Q: What surface of the target does this minibinder cover?

A: It covers a largely hydrophobic patch of serine acetyltransferase from Enterobacteriaceae, made of an exposed strand near the start of the sequence, its flanking loops and a helix near the end. The binder's fourth strand pairs with that target strand, and its helix lies alongside. All structures and outcomes here are computed predictions, not laboratory measurements.

Q: The target sequence is: MNCIGEGLVIWHLNGIIINPECKIGSNCSLSAGVVIGHAKGRVPYIGNNVHIMLGTKILGANVCNNVTIGAASLVIKDITEPYTVWAGHPAKILSTNYNSDHIKQGLLIEEMKERFL

The starting binder is: SDFAYIIQLIIKIVSSGEYKSLKSPSIKKLDDDTFKFEIGDYTVLVKVDKIEDGDYKLFVFILKRN

Backbone model:
């Protein structure tokens, strides 16, 4: 079973910890200091097109599709509304963002398939 | 899952610089910045953008064979 879909972008490689049982969808991004970890008996499920800025911890919480999480945030409750922006410690909704679809990562995926597969 | 393991392995190989040595038969350079890794049942394509010494941006594409 694939936990991470096509098109994961990783910015800055230091301090990234991903629980081996978590699931991460396609077209996501993450950065230095991001932790996706078990808590409260739960392993996170991260949907598609989720963008996780540096230093953010997602602990025992699920994140639905099309969500952006600002830097140095703490996510400990499920995020269930797509096309939203969250930040803070603990994370709270900041806004909606219906333009958060990162189609550009999808175009790179198709290019790589064409050139190398 | 295998996926989380693969991502951590790729981070380690790139951050150490070992991806450039090409001494492992499981690593193949496809062009100037794109590498292919064969890890278990997975083929992993990685575009490696070096920002500066020790700092990278990766685009990772993972395909399960079978």
């Amino acid at each position: 079973m694939n936990c991470i879909g096509e098109g994961l972008v990783i910015w800055h490689l230091n301090g990234i910890i991903i629980n081996p049982e978590c699931k991460i969808g396609s077209n996501c991004s993450l950065s230095a200091g991001v932790v996706i970890g078990h808590a409260k008996g739960r392993v996170p499920y991260i949907g598609n097109n989720v963008h996780i800025m540096l230093g953010t911890k997602i602990l025992g919480a699920n994140v639905c599709n099309n969500v952006t999480i600002g830097a140095a945030s703490l996510v400990i409750k499920d995020i269930t509304e797509p096309y939203t922006v969250w930040a803070g410690h603990p994370a709270k909704i900041l806004s909606t963002n219906y333009n958060s679809d990162h189609i550009k990562q999808g175009l790179l995926i198709e290019e790589m398939k064409e050139r190398f597969l | 899952s295998d996926f989380a393991y693969i991502i951590q392995l790729i981070i380690k190989i790139v951050s150490s610089g070992e991806y450039k040595s090409l001494k492992s038969p499981s690593i193949k350079k496809l062009d100037d910045d794109t590498f292919k890794f064969e890890i278990g049942d997975y083929t992993v394509l990685v575009k490696v953008d070096k920002i500066e010494d020790g700092d990278y941006k990766l685009f990772v594409f993972i395909l399960k064979r079978n």

Binder V14 touches target L13, and V60 makes backbone hydrogen bonds with target G7 and L8. Would V14->K/V60->F outcompete the starting design?

A: No, it is predicted to lose badly. The mutant finds no reliable placement on the target. A charge beside leucine or a bulky ring at the strand pairing could be responsible.

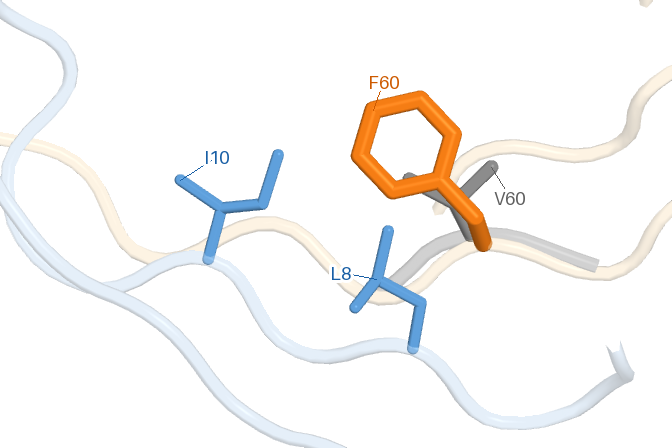
V60->F is shown near target L8 and I10, with the old side chain gray, the new one orange and target residues blue. Dashes in these pictures mark polar contacts in a single prediction; the discussion ignores those that don't recur across predictions.

Q: I51, in the binder's third strand, rests against target W11. Can I51->L out-bind the working design, which is still the original?

A: No, the prediction is a tie. Leucine touches target H12 instead, and binder S1 and D55 gain hydrogen bonds. A similar hydrophobic side chain seems to serve equally well.

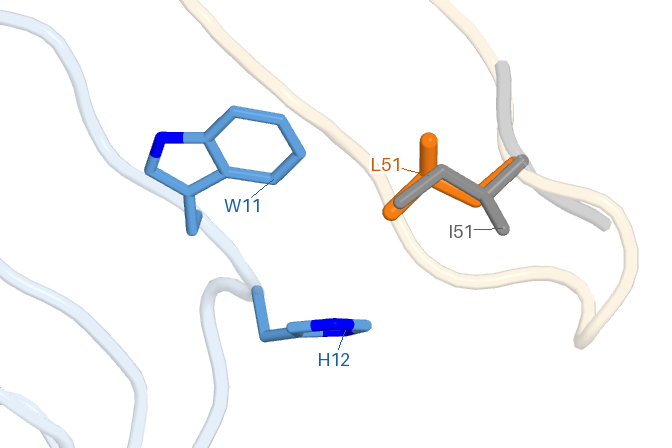
I51->L is shown with target W11 and H12.

Q: On the same strand, L45 touches target L117. Does L45->V retain less affinity than the working design?

A: No, its predicted affinity is about the same. Valine meets target F116, apparently trading one hydrophobic contact for another. Ties are not carried forward.

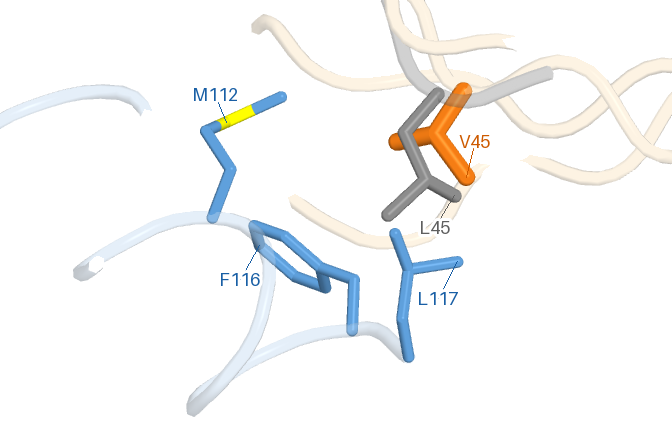
L45->V is shown with target M112, F116 and L117.

Q: In the binder's fourth strand, Y56 pairs with target H12 and touches L13, while F61 contacts target E6, I109, K113 and L117. Would Y56->K/F61->L outcompete the working design?

A: Plausibly not; they are modelled as evenly matched. Lysine keeps the backbone bond and the L13 contact, so the tyrosine ring looks dispensable. Leucine leaves the target helix and lies against C3 and E6.

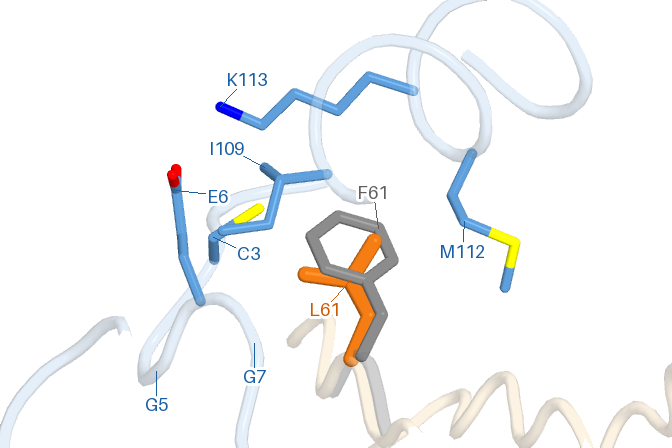
F61->L is shown with target residues including C3, E6, I109 and K113.

Q: S15, in the binder helix, only grazes target L13. Can S15->F out-bind the working design?

A: No, it is predicted to fall far short, and no dependable bound arrangement emerges. There may be no room for a large ring here.

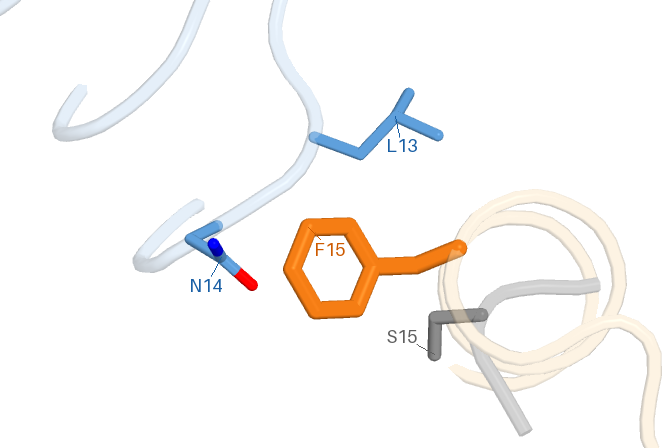
S15->F is shown with target L13 and N14.

Q: Binder I7 touches target L8 and I18, K57 lies against target V9 and W11, and V60 pairs with target G7 and L8. Does I7->F/K57->I/V60->I retain less affinity?

A: Yes, far less is predicted. F7 adds target I4 and I10, but I57 loses target V9 and I60 loses the bond to target G7. Extra bulk may disturb the strand pairing, though no single mutation can be blamed.

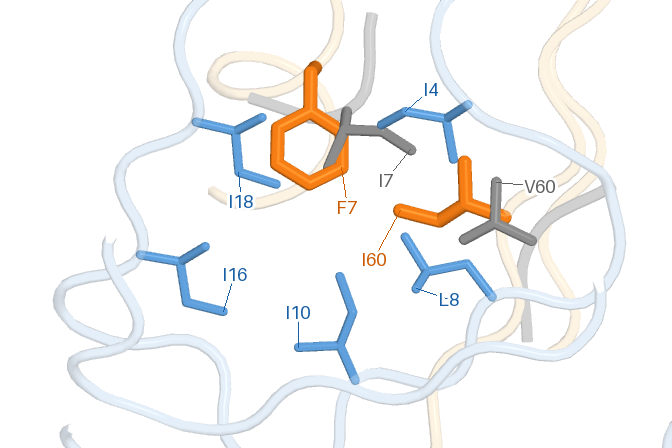
I7->F/V60->I is shown with target I4, L8, I10, I16 and I18.

Q: Binder S1 hydrogen-bonds to the backbone of target P20, and K57 covers target V9 and W11. Would S1->R/K57->F outcompete the working design?

A: No, it is expected to lose heavily. Arginine only brushes target P20 and E21, phenylalanine keeps just W11, and binder Y56 loses its backbone bond to target H12. Both replacements of K57 give up V9, hinting that lysine's long, flexible chain fits best, but neither appears alone.

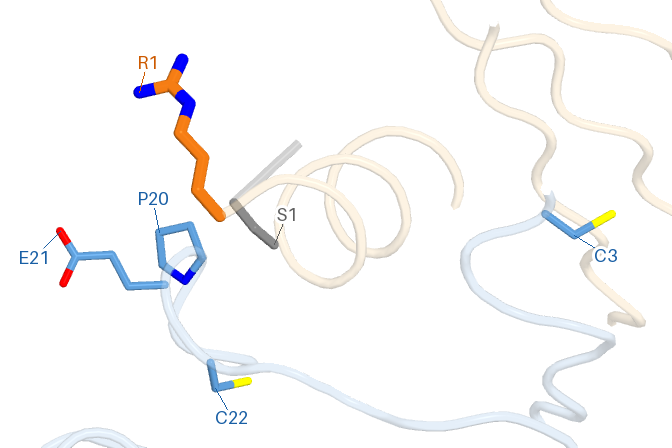
S1->R is shown with target C3, P20, E21 and C22.

Q: L30, in the binder's first strand, leans on target F116. Can L30->M out-bind the working design?

A: No, they come out level in the prediction. Methionine keeps the F116 contact, suggesting that either hydrophobic chain suits this ring.

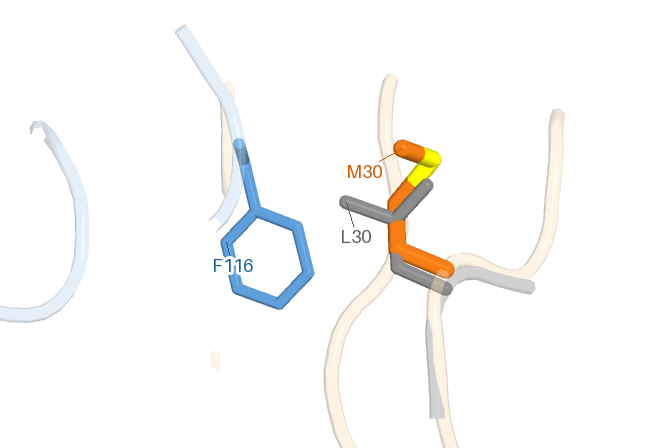
L30->M is shown with target F116.

Q: Binder F59 sits between the target's strand and helix, touching G7, V9, Q105, L108, I109 and M112. Does F59->L retain less affinity?

A: No, it is predicted to hold more, and it becomes the working design. Leucine keeps all those neighbours except the polar Q105, and binder K47 now reaches target M112. The smaller side chain may fit this hydrophobic groove more comfortably.

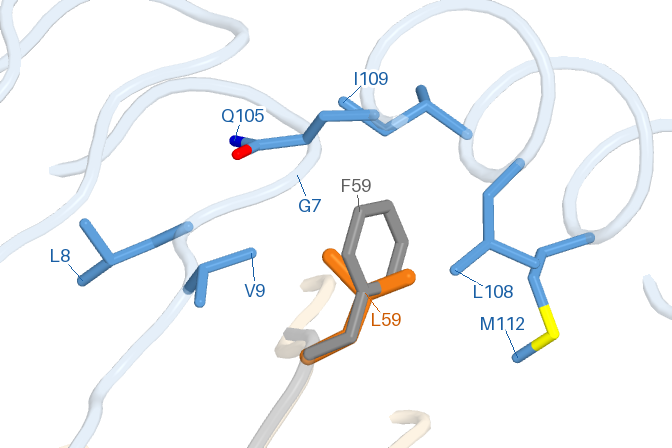
F59->L is shown with target residues including V9, Q105, L108, I109 and M112.

Q: Binder I7 now touches target I10, and L45 touches target F116 and L117. Would I7->Y/L45->W outcompete the new working design?

A: No, a large loss is predicted. Tyrosine shifts to target L8 and I24, tryptophan keeps the old partners, and binder I62 and L63 lose contacts. The larger rings may push the end of the fourth strand away.

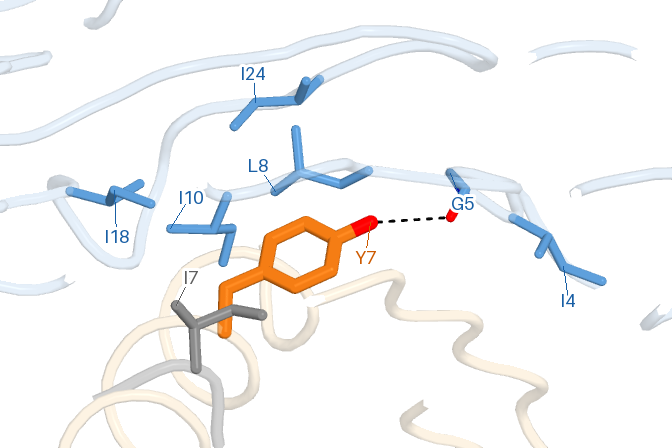
I7->Y is shown with target residues including L8, I10 and I24.

Q: Binder A4 touches target I18 and P20, Q8 bonds to the backbone of target I16, and D55 bonds to target H12. Can A4->Y/Q8->M/D55->T out-bind the working design?

A: No, its computed binding falls far short. Y4 and T55 keep their partners, but methionine cannot replace glutamine's hydrogen bond and only skims I16. That loss, or crowding by tyrosine, may explain the drop.

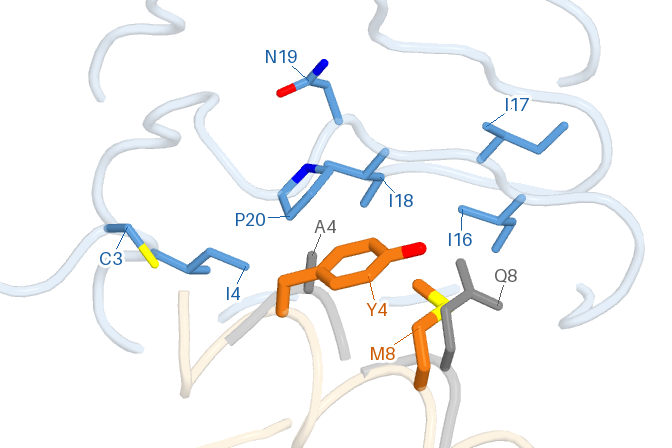
A4->Y/Q8->M is shown with target residues including I16, I18 and P20.

Q: Binder I51 rests on target W11 in the starting complex. Does I51->N retain less affinity than the working design?

A: Yes, it is predicted to retain far less. Asparagine makes no lasting target contact, and binder D55 loses its hydrogen bond to target H12. Since leucine is tolerated, this position seems to need a hydrophobic side chain.

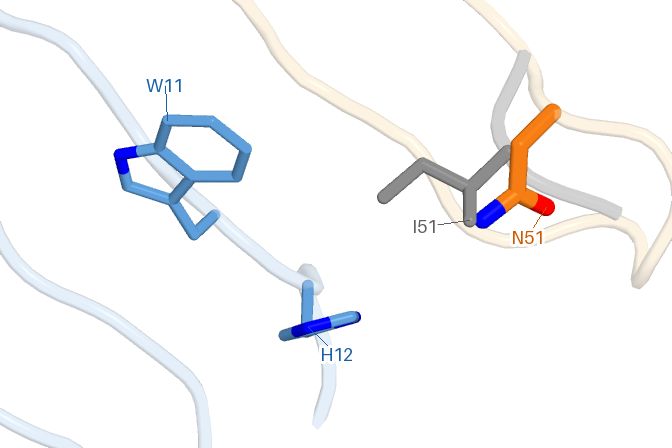
I51->N is shown with target W11 and H12.

Q: F3, at the start of the binder helix, now hardly reaches target I4, and Y42, in the third strand, has no stable target contact. Would F3->S/Y42->W outcompete the working design?

A: Yes, it is predicted to win, and both mutations are carried forward. Serine hydrogen-bonds to target N2 and the C3 backbone and touches I4. Tryptophan lies against target N2, to which binder I62 also gains a backbone hydrogen bond. Together they appear to secure the target's N-terminal loop, though their shares cannot be separated.

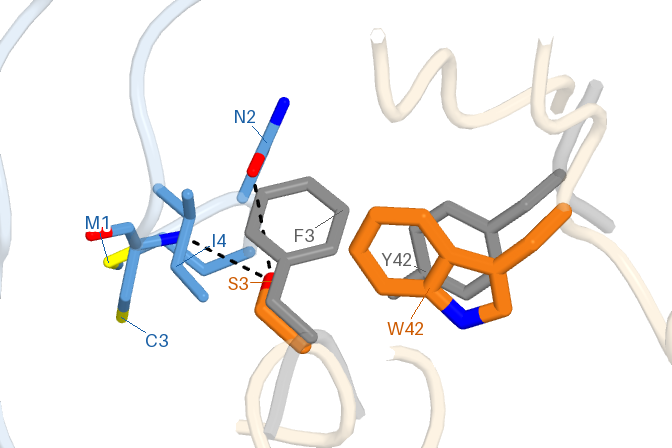
F3->S/Y42->W is shown with target M1, N2, C3 and I4.

Q: Binder D2 and Y5 make no consistent target contact, while I7 now touches target I4, L8, I10 and I18. Can D2->T/Y5->E/I7->L out-bind this working design?

A: Yes, the prediction says it can, and all three are kept. T2 and E5 settle against target P20, with threonine also bonding to its backbone. Leucine keeps target I4, L8 and I10, and binder S3 gains a bond to the I4 backbone. The combination probably seats the start of the helix better between the target's loops.

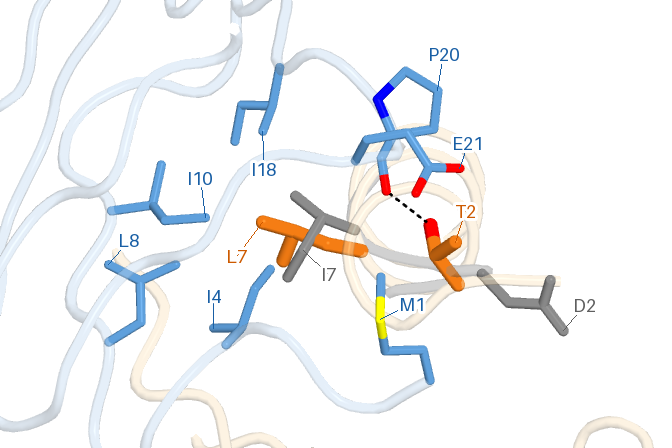
D2->T/I7->L is shown with target residues including I4, L8, I10 and P20.

Q: T34, in the binder's second strand, touches target F116, and F61 spans target E6, G7, I109, M112, K113 and L117. Does T34->I/F61->L retain less affinity?

A: Yes, its modelled affinity is lower. Isoleucine moves to target M112, and leucine touches only target L108, I109 and M112. The ring may bridge the target's loop and helix better, but F61->L is also part of an earlier tie, so T34->I or the changed background may matter.

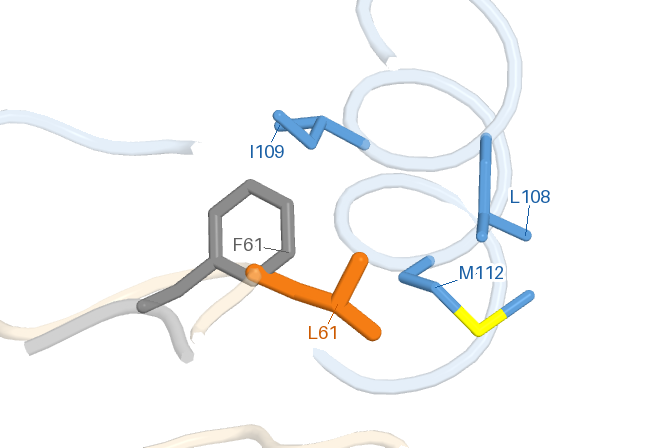
F61->L is shown with target L108, I109 and M112, with the old binder laid onto the new pose.

Q: Binder A4 touches target P20, I11 touches target I10 and I16, and L45 touches target M112, F116 and L117. Would A4->P/I11->V/L45->E outcompete the working design?

A: No, it is expected to lose by a wide margin. Proline adds target I4 and I18, valine shifts to target L13, and glutamate scarcely reaches F116. A charge facing that hydrophobic patch is a plausible cause, although the helix mutations may contribute.

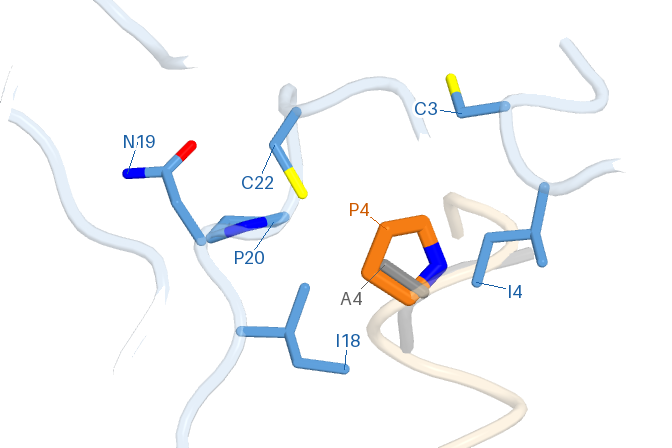
A4->P is shown with target residues including I4, I18 and P20.

Q: Binder A4 and V14 touch target P20 and L13 respectively, and V60 pairs with target G7 and L8. Can A4->D/V14->I/V60->M out-bind the working design?

A: No, it falls far short in the prediction. All three keep their partners and aspartate adds target I18, but binder T2 loses its bond to target P20 and E5 loses its contact there. Charge beside I18 or bulk at position 60 may be costly; the contacts do not settle which.

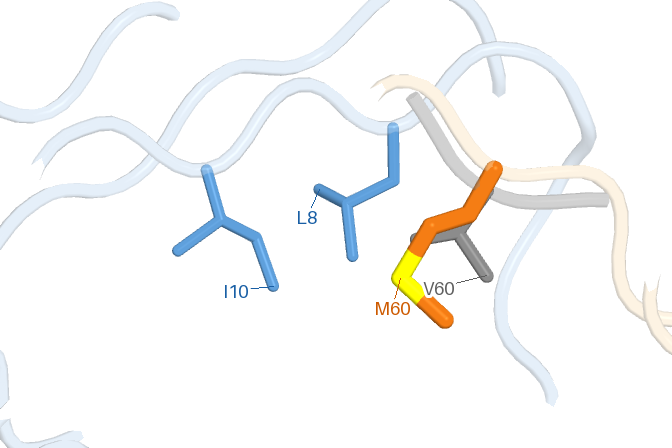
V60->M is shown with target L8 and I10.

Q: Binder S3 hydrogen-bonds along target M1 to I4, L7 touches target I4, L8 and I10, and W42 covers target M1 and N2. Does S3->A/L7->I/W42->Y retain less affinity?

A: Yes, less is predicted. Alanine keeps only the I4 contact, isoleucine loses I4, and tyrosine just brushes N2. This fits a looser hold on the target's N-terminal loop, without singling out one mutation.

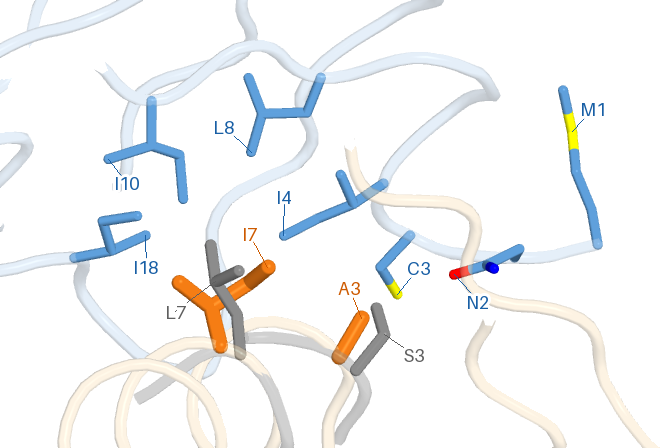
S3->A/L7->I is shown with target residues including N2, C3, I4, L8 and I10.

Q: Which design is best overall?

A: It is the working design carrying D2->T/F3->S/Y5->E/I7->L/Y42->W/F59->L. It is predicted to bind far better than the start, with a confidently modelled interface.

Its sequence is: STSAEILQLIIKIVSSGEYKSLKSPSIKKLDDDTFKFEIGDWTVLVKVDKIEDGDYKLLVFILKRN

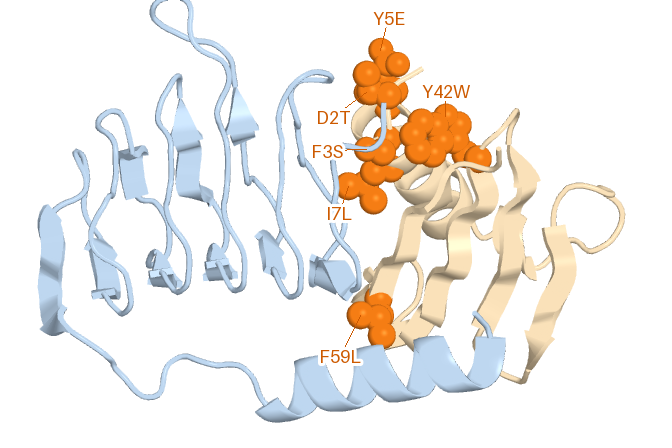
The final complex is shown with the target pale blue, the binder pale orange and side chains that differ from the start as orange spheres.

Q: What does this target want from a binder?

A: The predictions favor a strand whose backbone, at binder positions 56, 58 and 60, pairs with target H12, I10, L8 and G7. From that strand, leucine suits position 59 better than phenylalanine, while F61 reaches the target helix and K57 lies over target V9 and W11. Hydrophobic side chains at binder positions 30 and 45 cover the area around target F116, next to a salt bridge from binder D31 to target R115. Binder position 51 is best kept hydrophobic, although it has no steady target contact in the final complex.

On the binder helix, they favor aliphatic side chains at 7, 11 and 14, a small A4, and Q8 bonding to the target backbone. Small hydroxyl-bearing residues at 2 and 3, accompanied by E5 and W42, engage target P20 and the N-terminal loop.

They disfavor phenylalanine at binder position 15 and asparagine at 51. Less certainly, since these come only in combinations, they disfavor rings at 7, anything larger than valine at 60, replacing A4 or K57, and charges at 14 or 45.